# Side-chain replacements in a nanobody against an eL8-family protein

The target was a ribosomal protein eL8/eL30/eS12/Gadd45 domain-containing protein from Gemmatimonadota.

Target sequence: MIGMDAAQQRKLVGLIGLGVRGRGAIIGVQQVREAARRGKLHLAIAAPDASSNSLEKVLPLLHARGITVVAGPSAVELGSAAGREATAVIGIVDKGLAKGIRALSLGPMPDTRRDGEELG

Starting nanobody, numbered sequentially: EVQLVESGGGLVQPGGSLRLSCAASGYTILLITSGWYRQAPGKGREFVAAINTEGRTNYADSVKGRFTISRDNSKNTVYLQMNSLRAEDTAVYYCAARLSSFNSPPYWGQGTQVTVSS

Folding the sequences together gives this model.
């Protein structure tokens, strides 16, 4: 997989699966919206290849509530991690699990220029 | 698969305008900060502008007030409107995005040439 360390992918998949089995994760747009409205979400993981329609149903609410959204693997991989079919978004309701998943994530792309050096 | 395709470059006189487009496929720009970078001959690649997932924009000092980054989510396309062009804006312009928050290098388009010459 281009750009993803296999060990990090296994860790992410493992944490999501643990969350689903332990009821620390919520699967799908409607379930995530409901949990966000109730103030139960600490993190959301959204698939970058999910449809814009699906994501537009959830992203504005998450942003309004100050809930961090991270770009995860593909919808198929995200669903597979949860033991499901392709999935646009997973919400994390367990605080410790959210912390563990955030520790794996990279920040957004840099917006600073670097004179004479390659931007990454 | 994932592709970023820049278009809209060309030859323009100083003071002129160009609009660059970056059509993304294989991912949604809703989740991803999108950026424009440029590389002039003999120089390193430098940041030009970015638009984050909330629509907030950021610009290099050298282009502020002249360039505007925007996006059309329904077309999955990011734009760079370049006004009041100067000779020093001559460069290959690249669109870039990091598609995963988890150990993903940036994807780059192939670039579009902008030449500002009398």
């Amino acid at each position: 997989m281009i750009g993803m360390d296999a060990a990090q992918q296994r860790k992410l998949v493992g944490l999501i699966g643990l969350g689903v089995r332990g009821r620390g994760a919520i699967i799908g747009v409607q379930q995530v919206r409901e949990a966000a409205r109730r103030g139960k979400l600490h993190l959301a993981i959204a698939a970058p290849d999910a449809s814009s329609n699906s994501l537009e149903k959830v992203l504005p609410l998450l942003h309004a509530r100050g809930i961090t959204v991270v770009a995860g693997p593909s919808a198929v991989e995200l669903g597979s991690a949860a033991g499901r079919e392709a999935t646009a978004v997973i919400g994390i309701v367990d605080k410790g699990l959210a912390k563990g998943i955030r520790a794996l994530s990279l920040g957004p792309m840099p917006d600073t220029r670097r004179d004479g050096e390659e931007l990454g | 698969e994932v592709q970023l395709v820049e278009s809209g470059g060309g030859l323009v006189q100083p003071g002129g305008s160009l609009r660059l487009s970056c059509a993304a496929s294989g991912y949604t720009i809703l989740l991803i900060t999108s950026g424009w970078y440029r590389q002039a001959p003999g120089k390193g690649r430098e940041f030009v502008a970015a638009i984050n997932t909330e629509g907030r924009t950021n610009y290099a000092d050298s282009v502020k007030g002249r360039f505007t980054i925007s996006r059309d989510n329904s077309k999955n396309t990011v734009y760079l409107q370049m006004n009041s062009l100067r000779a020093e804006d001559t460069a290959v312009y690249y669109c870039a995005a990091r598609l995963s928050s988890f150990n993903s290098p940036p994807y780059w388009g192939q670039g579009t040439q902008v030449t500002v010459s009398s």

All structures and binding outcomes below were predicted from modelled complexes, not measured.

## Mutant 1

The binder received valine in place of Tyr27 and aspartate in place of Thr28. Both original CDR1 residues touched target Pro48, Thr28 also through a backbone hydrogen bond. The pair appeared to impair predicted binding severely. No reliable complex emerged, so the cause remained open.

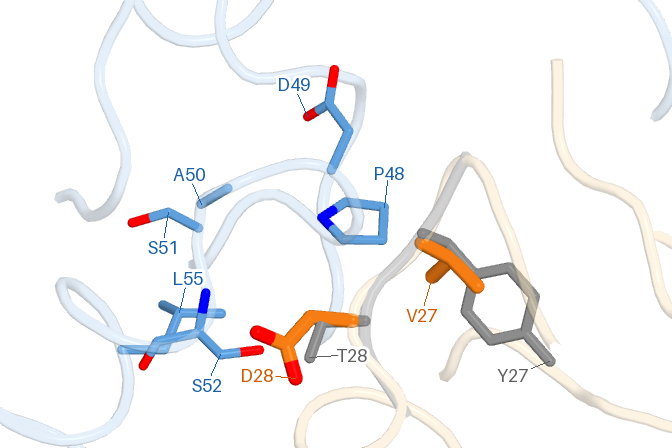
Valine at 27 and aspartate at 28, overlaid on the earlier pose near target Pro48, with old side chains gray, new ones orange and target residues blue. Here and below, any dashes link polar atoms that lie close in one sampled model; only those that persist from model to model count as bonds in the text.

## Mutant 2

CDR3 took tyrosine in place of Arg98, leucine in place of Asn103 and tryptophan in place of Tyr107. Arg98 had touched target Met109, Asn103 target Gln8, and Tyr107 nothing consistently. Predicted affinity fell sharply, with no dependable pose to interpret.

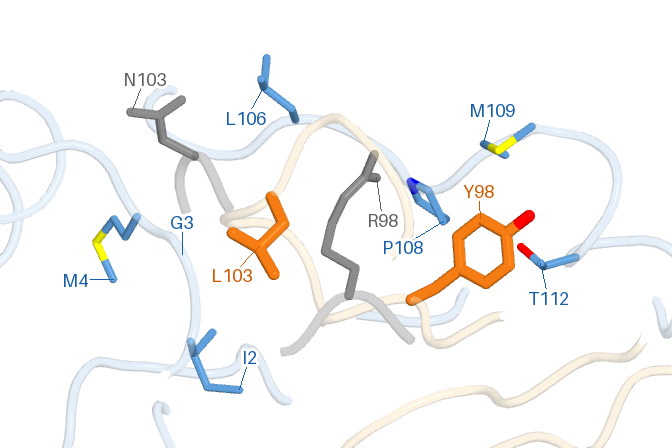
Tyrosine at 98 and leucine at 103 near target Met109 and Leu106.

## Mutant 3

Phenylalanine stood in place of CDR2's Tyr59, which lacked steady contacts, and valine in place of CDR3's Ala97, which grazed target Met109. The computed verdict was greatly reduced binding. Placement became uncertain, which these sparse contacts did not explain.

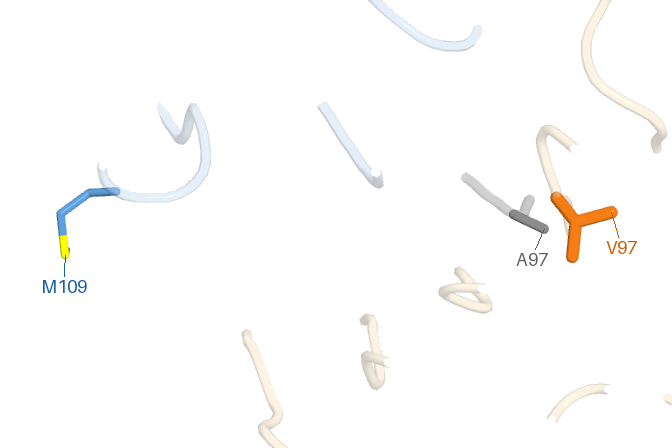
Valine at 97 near target Met109.

## Mutant 4

This mutant carried methionine in place of Tyr27, alanine in place of Leu99 and leucine in place of Pro106. Tyr27 had touched target Pro48, Leu99 had brushed target Pro48, Ala71 and Gly72, and Pro106 had met target Gly120.

The combination was expected to improve binding and became the best design so far. In a shifted pose, Met27 reached target Ile2, Pro48 and Ala71, Ala99 met target Ile2, and the binder's Leu106 met target Leu119. These nonpolar contacts plausibly helped, although no replacement could be credited alone.

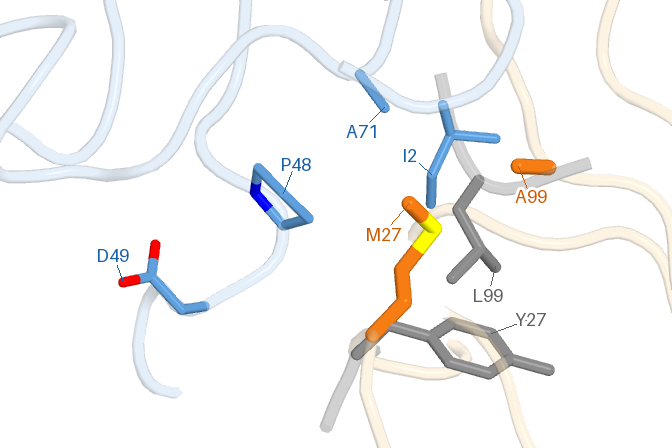
Methionine at 27 and alanine at 99 near target Ile2, Pro48 and Ala71.

## Mutant 5

Alanine went in place of Asn58, which grazed target Gly116, and valine in place of Tyr107, now resting against target Ile2. The mutant was predicted to be strongly affinity-lowering. It gave no trustworthy pose, but the smaller valine may have lost contact with that isoleucine.

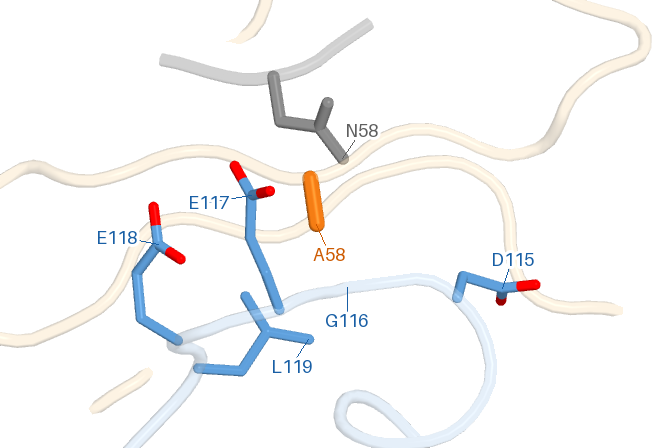
Alanine at 58 near target Asp115 and Gly116.

## Mutant 6

The binder took serine in place of Leu31, isoleucine in place of Glu54 and leucine in place of Phe102. Leu31 had touched target Ala46, Leu55 and Ala71; Glu54, target His63; and Phe102, a patch including target Met4, Val70 and Ile101.

These replacements appeared to impair predicted binding greatly. No reliable pose remained, possibly because two hydrophobic anchors had shrunk together.

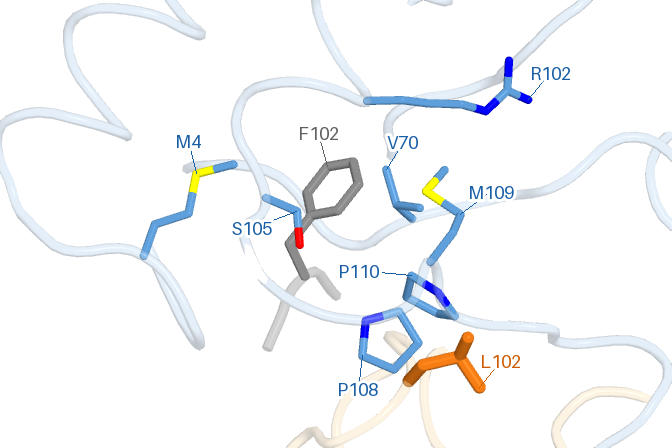
Leucine at 102, overlaid on the earlier pose near target Met4 and Val70.

## Mutant 7

Asparagine stood in place of Thr28, which contacted target Pro48, and lysine in place of CDR2's Glu54, which touched target His63. Predicted affinity rose substantially, making this the best design so far.

Asn28 kept the backbone bond to target Pro48, hydrogen-bonded to target Ser52 and the Ala50 backbone, and packed against target Leu55. Lys54 still met the histidine, while binder Arg56 gained a salt bridge to target Asp115. An amide, able to donate and accept hydrogen bonds, probably suited the turn leading into the target's helix, though the lysine may also have contributed.

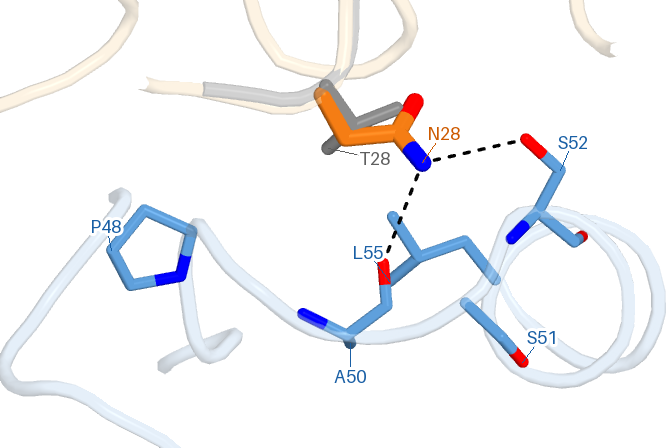
Asparagine at 28 near target Pro48, Ala50, Ser52 and Leu55.

## Mutant 8

CDR3 received valine in place of Ser100 and aspartate in place of Leu106. The serine had hydrogen-bonded to target Val69, Ala71 and Asp111; the leucine had touched target Leu119.

The computed verdict was much weaker binding. Val100 kept only the backbone bond to target Ala71, and Asp106 found no steady partner. A charged group was probably a poor substitute beside the target's leucine.

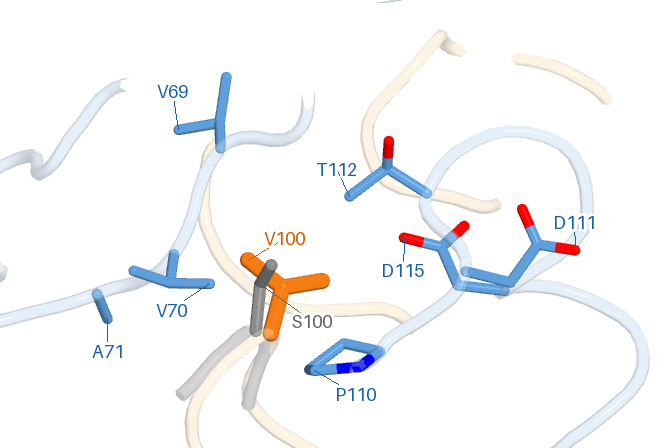
Valine at 100 near target Val69, Ala71 and Asp111.

## Mutant 9

Tyrosine went in place of Met27, which touched target Ile2 and Pro48, and glycine in place of Asn103, which now touched target Gly3 and hydrogen-bonded to the target backbone at Leu106 and Gly107.

The pair was expected to weaken binding markedly. Tyr27 preserved methionine's contacts, whereas Gly103 merely grazed target Gly3, suggesting that the missing asparagine bonds were responsible.

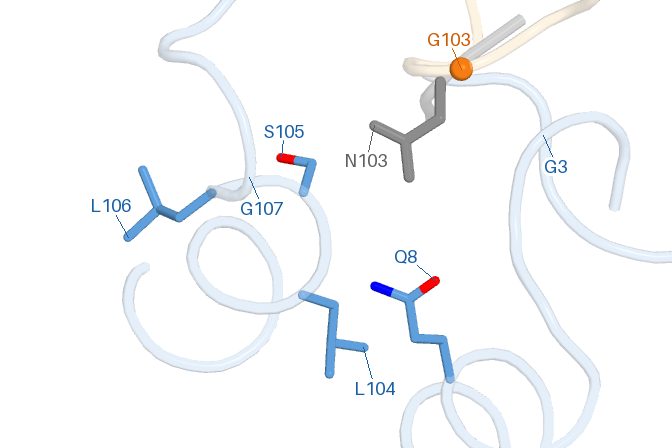
Glycine at 103 near target Gly3, Leu106 and Gly107.

## Mutant 10

This mutant had glycine in place of Asn28, tyrosine in place of Leu30 and threonine in place of Ser100. Asn28 and Leu30 had both engaged target Ser52 and Leu55, and Ser100 had bonded to target Val69, Ala71 and Asp111.

It was classed as strongly affinity-lowering in the prediction and lacked a credible pose. Losing the amide's hydrogen bonds was one possible cause.

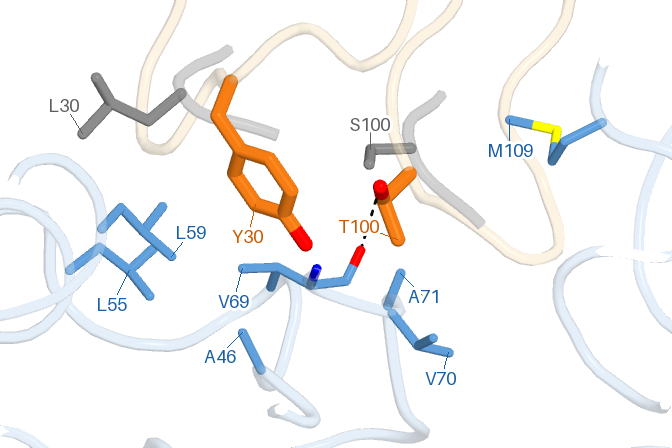
Tyrosine at 30 and threonine at 100 near target Leu55 and Val69.

## Mutant 11

Phenylalanine stood in place of Leu30, which lay against target Ser52, Leu55 and Glu56, and arginine in place of Asn103, which bonded to the target's Leu106–Gly107 backbone. The pair appeared to impair modelled binding severely. No dependable complex formed, perhaps because one or both larger side chains fitted poorly.

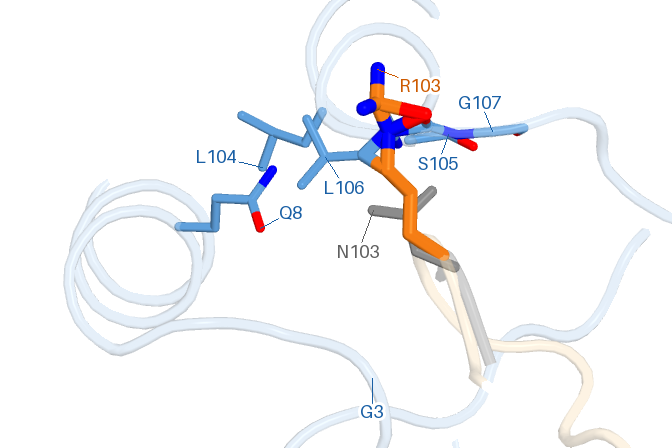
Arginine at 103 near target Gly3 and Leu106.

## Mutant 12

The binder took alanine in place of Gly35, lysine in place of Ser100 and arginine in place of Tyr107. Gly35 had grazed target Leu119, Ser100 had bonded to target Val69, Ala71 and Asp111, and Tyr107 had touched target Ile2.

Predicted affinity dropped steeply. Ala35 packed against target Leu119, but Lys100 kept only the backbone bond and Arg107 had no steady contact. Neither new charge found a partner, which may explain the loss.

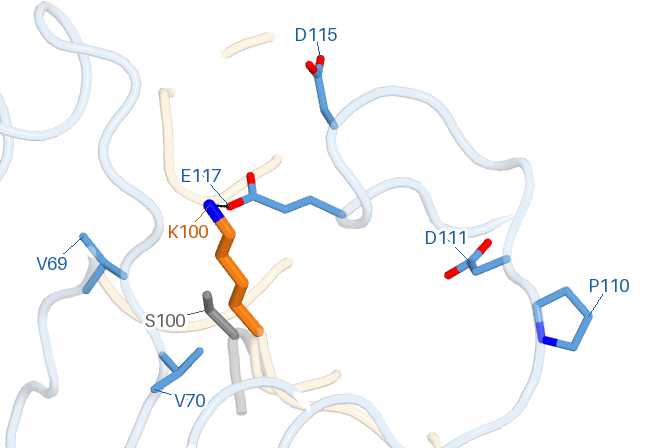
Lysine at 100 near target Val69 and Asp111.

## Mutant 13

CDR3 carried arginine in place of Ser100 and glycine in place of both Asn103 and Pro105. The serine and asparagine had hydrogen-bonded to the target's strand and loops, and the proline had brushed target Ile2.

The computed verdict was reduced binding. Arg100 and Gly103 only skimmed the target, and Gly105 made no steady contact. The lost hydrogen bonds probably mattered.

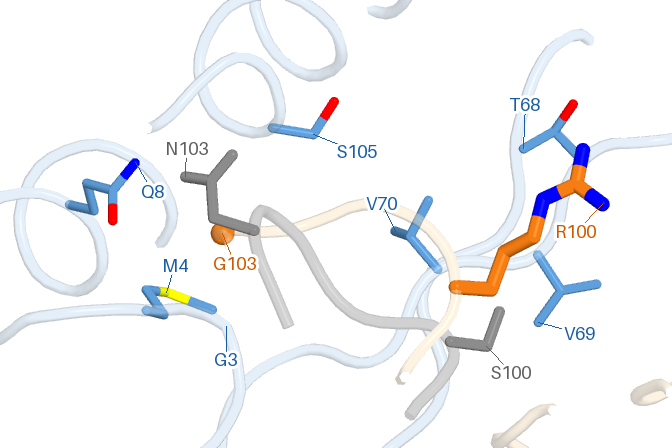
Arginine at 100 and glycine at 103 near target Val69 and Gly3.

## Mutant 14

Proline went in place of both Asn103, which bonded to the target's Leu106–Gly107 backbone, and binder Leu106, which touched target Leu119. This was expected to weaken binding greatly. Pro103 still touched that loop, but proline cannot donate hydrogen bonds, and Pro106 barely reached target Leu119. Either deficit could have contributed.

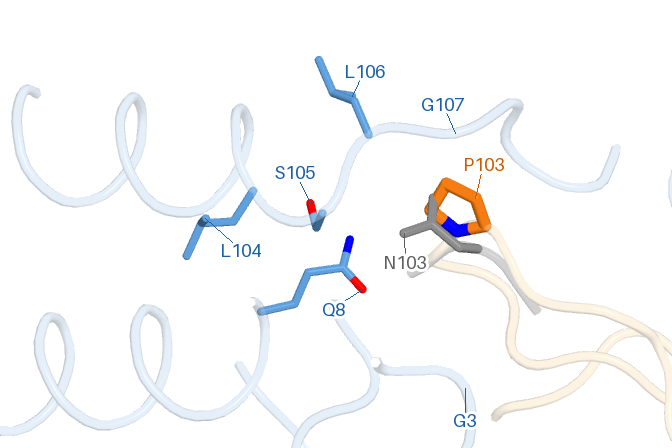
Proline at 103 near target Leu106 and Gly107.

## Mutant 15

Tryptophan stood in place of Ala50, histidine in place of Thr53 and glutamine in place of Arg98. Ala50 had grazed target Leu119, Thr53 had bonded to target Asp111, and Arg98 had bonded to the target's Glu118–Leu119 backbone despite the nearby positive charge of target Arg113.

The mutant was predicted to be strongly affinity-lowering. Without a reliable pose, crowding and lost hydrogen bonds could not be distinguished as causes.

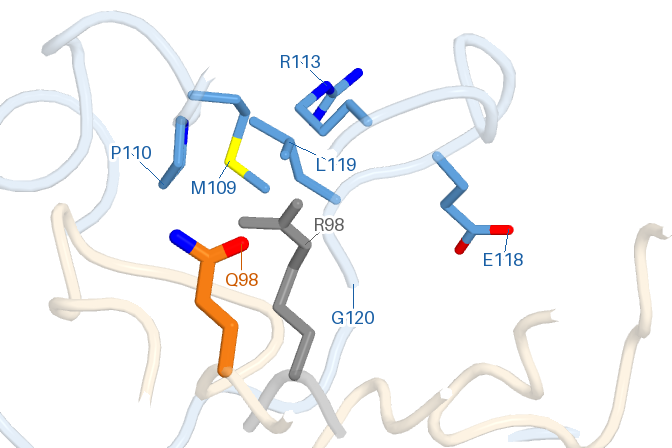
Glutamine at 98 near target Arg113, Glu118 and Leu119.

## Mutant 16

The binder received tyrosine in place of Met27 and valine in place of both Ala96 and Ser100. Met27 had touched target Ile2 and Pro48, Ala96 had grazed target Leu119, and Ser100 had bonded to target Val69, Ala71 and Asp111.

The combination appeared to improve predicted binding and became the best design so far. Tyr27 packed against target Pro48 and Ala71, Val96 still only grazed the leucine, and Val100 retained the backbone bond. Valine's preference for strand conformations may have helped, but the contacts did not explain the gain. The result cast further suspicion on Asp106 in mutant 8 and Gly103 in mutant 9.

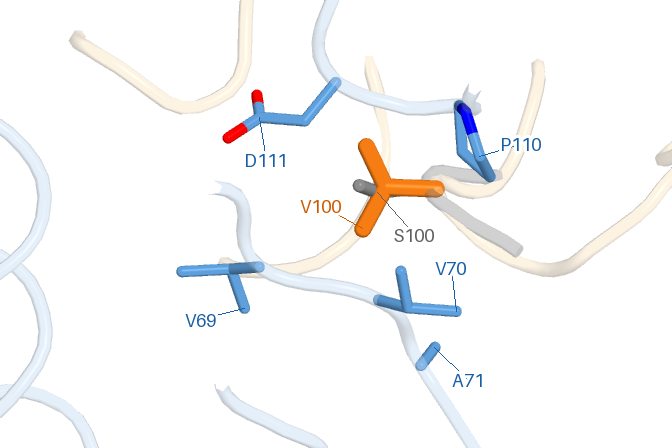
Valine at 100 near target Val69, Val70 and Ala71.

## Mutant 17

Alanine went in place of Val96, which grazed target Leu119, and tyrosine in place of Val100, which paired with the target's Ala71 backbone. Predicted affinity fell sharply.

Ala96 made the same light contact. Tyr100 kept the backbone bond and spread across target Thr68 to Val70, Met109 and Pro110, but the pose shifted and binder Asn58 left target Gly116. The bulky ring may have displaced the binder.

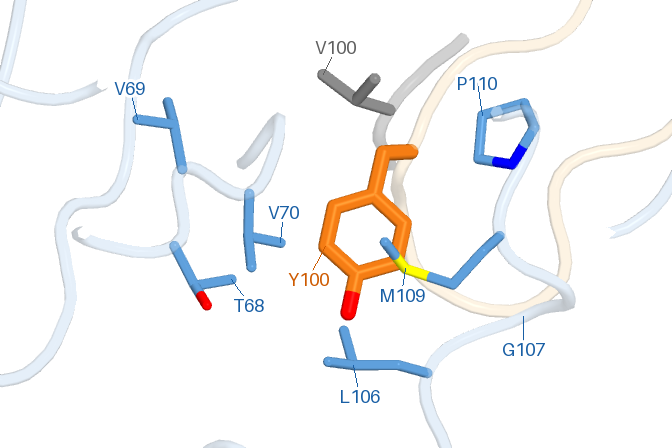
Tyrosine at 100 near target Val70, Met109 and Pro110.

## Mutant 18

Glycine stood in place of both Asn103, which bonded to the target's Leu106 backbone, and Pro105, which brushed target Gly3. The computed verdict was greatly reduced binding. Neither glycine made firm contact, the pose moved, and binder Arg56 lost its salt bridge. A more flexible CDR3 lacking the asparagine's bond was a plausible cause.

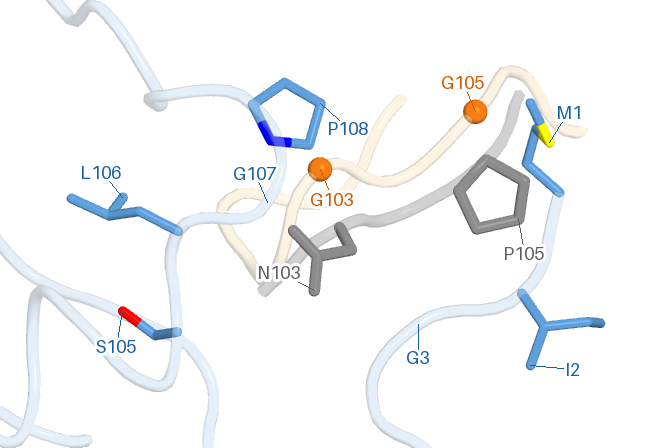
Glycines at 103 and 105 near target Gly3 and Leu106.

## Mutant 19

This mutant had glycine in place of Thr33, aspartate in place of Asn52 and valine in place of Ser101. Thr33 had touched target Glu118 and Leu119, Asn52 had hydrogen-bonded to target Asp115 and Glu118, and Ser101 had met target Ala71.

The set was expected to weaken binding substantially. In a shifted pose, Gly33 and Asp52 only grazed target Leu119, and Val101 met target Val70. The target's acidic tail may have repelled the new aspartate.

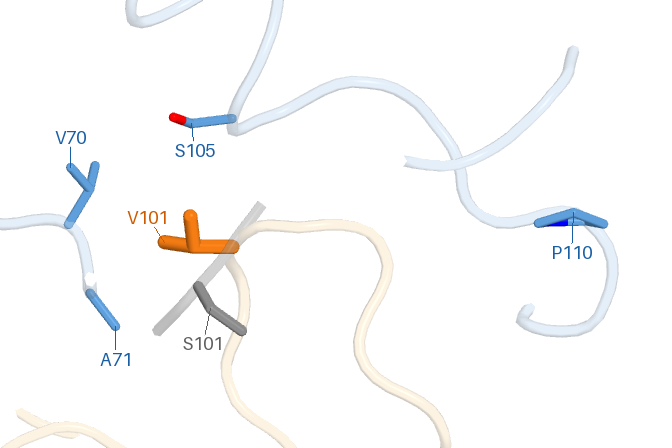
Valine at 101 near target Val70 and Ala71.

## What the predictions favored

Mutant 16 was the best overall, predicted to bind far better than the start and with a confidently modelled interface. It retained Asn28, Lys54, Val96, Ala99, Val100 and Leu106, with Tyr27 restored.

Final sequence: EVQLVESGGGLVQPGGSLRLSCAASGYNILLITSGWYRQAPGKGREFVAAINTKGRTNYADSVKGRFTISRDNSKNTVYLQMNSLRAEDTAVYYCVARAVSFNSPLYWGQGTQVTVSS

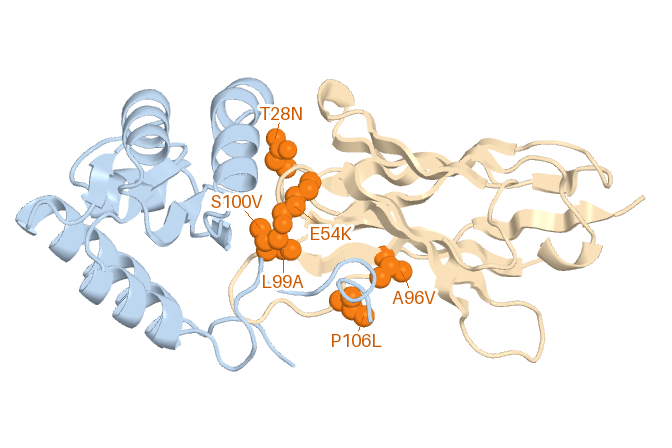
The final complex, with the target pale blue, the binder pale orange and side chains differing from the start as orange spheres.

In CDR1, the predictions favored Tyr27 against target Pro48, leucines at 30 and 31 against target Leu55, and a hydrogen-bonding amide at 28. In CDR3, they favored a compact residue at 100 pairing with target Ala71, aromatic Phe102 against target Met4, Val70 and Ile101, Asn103 bonding to the target's loop backbone, and nonpolar Leu106 against target Leu119. The target's acidic tail was matched by the binder's hydrogen-bond donors Asn52 and Arg98 and positively charged Arg56.

Because replacements always came in groups, individual preferences remained inferences. The predictions argued against aromatic rings at 30, long or bulky residues at 100, losing asparagine at 103, and negative charge at 52 or 106.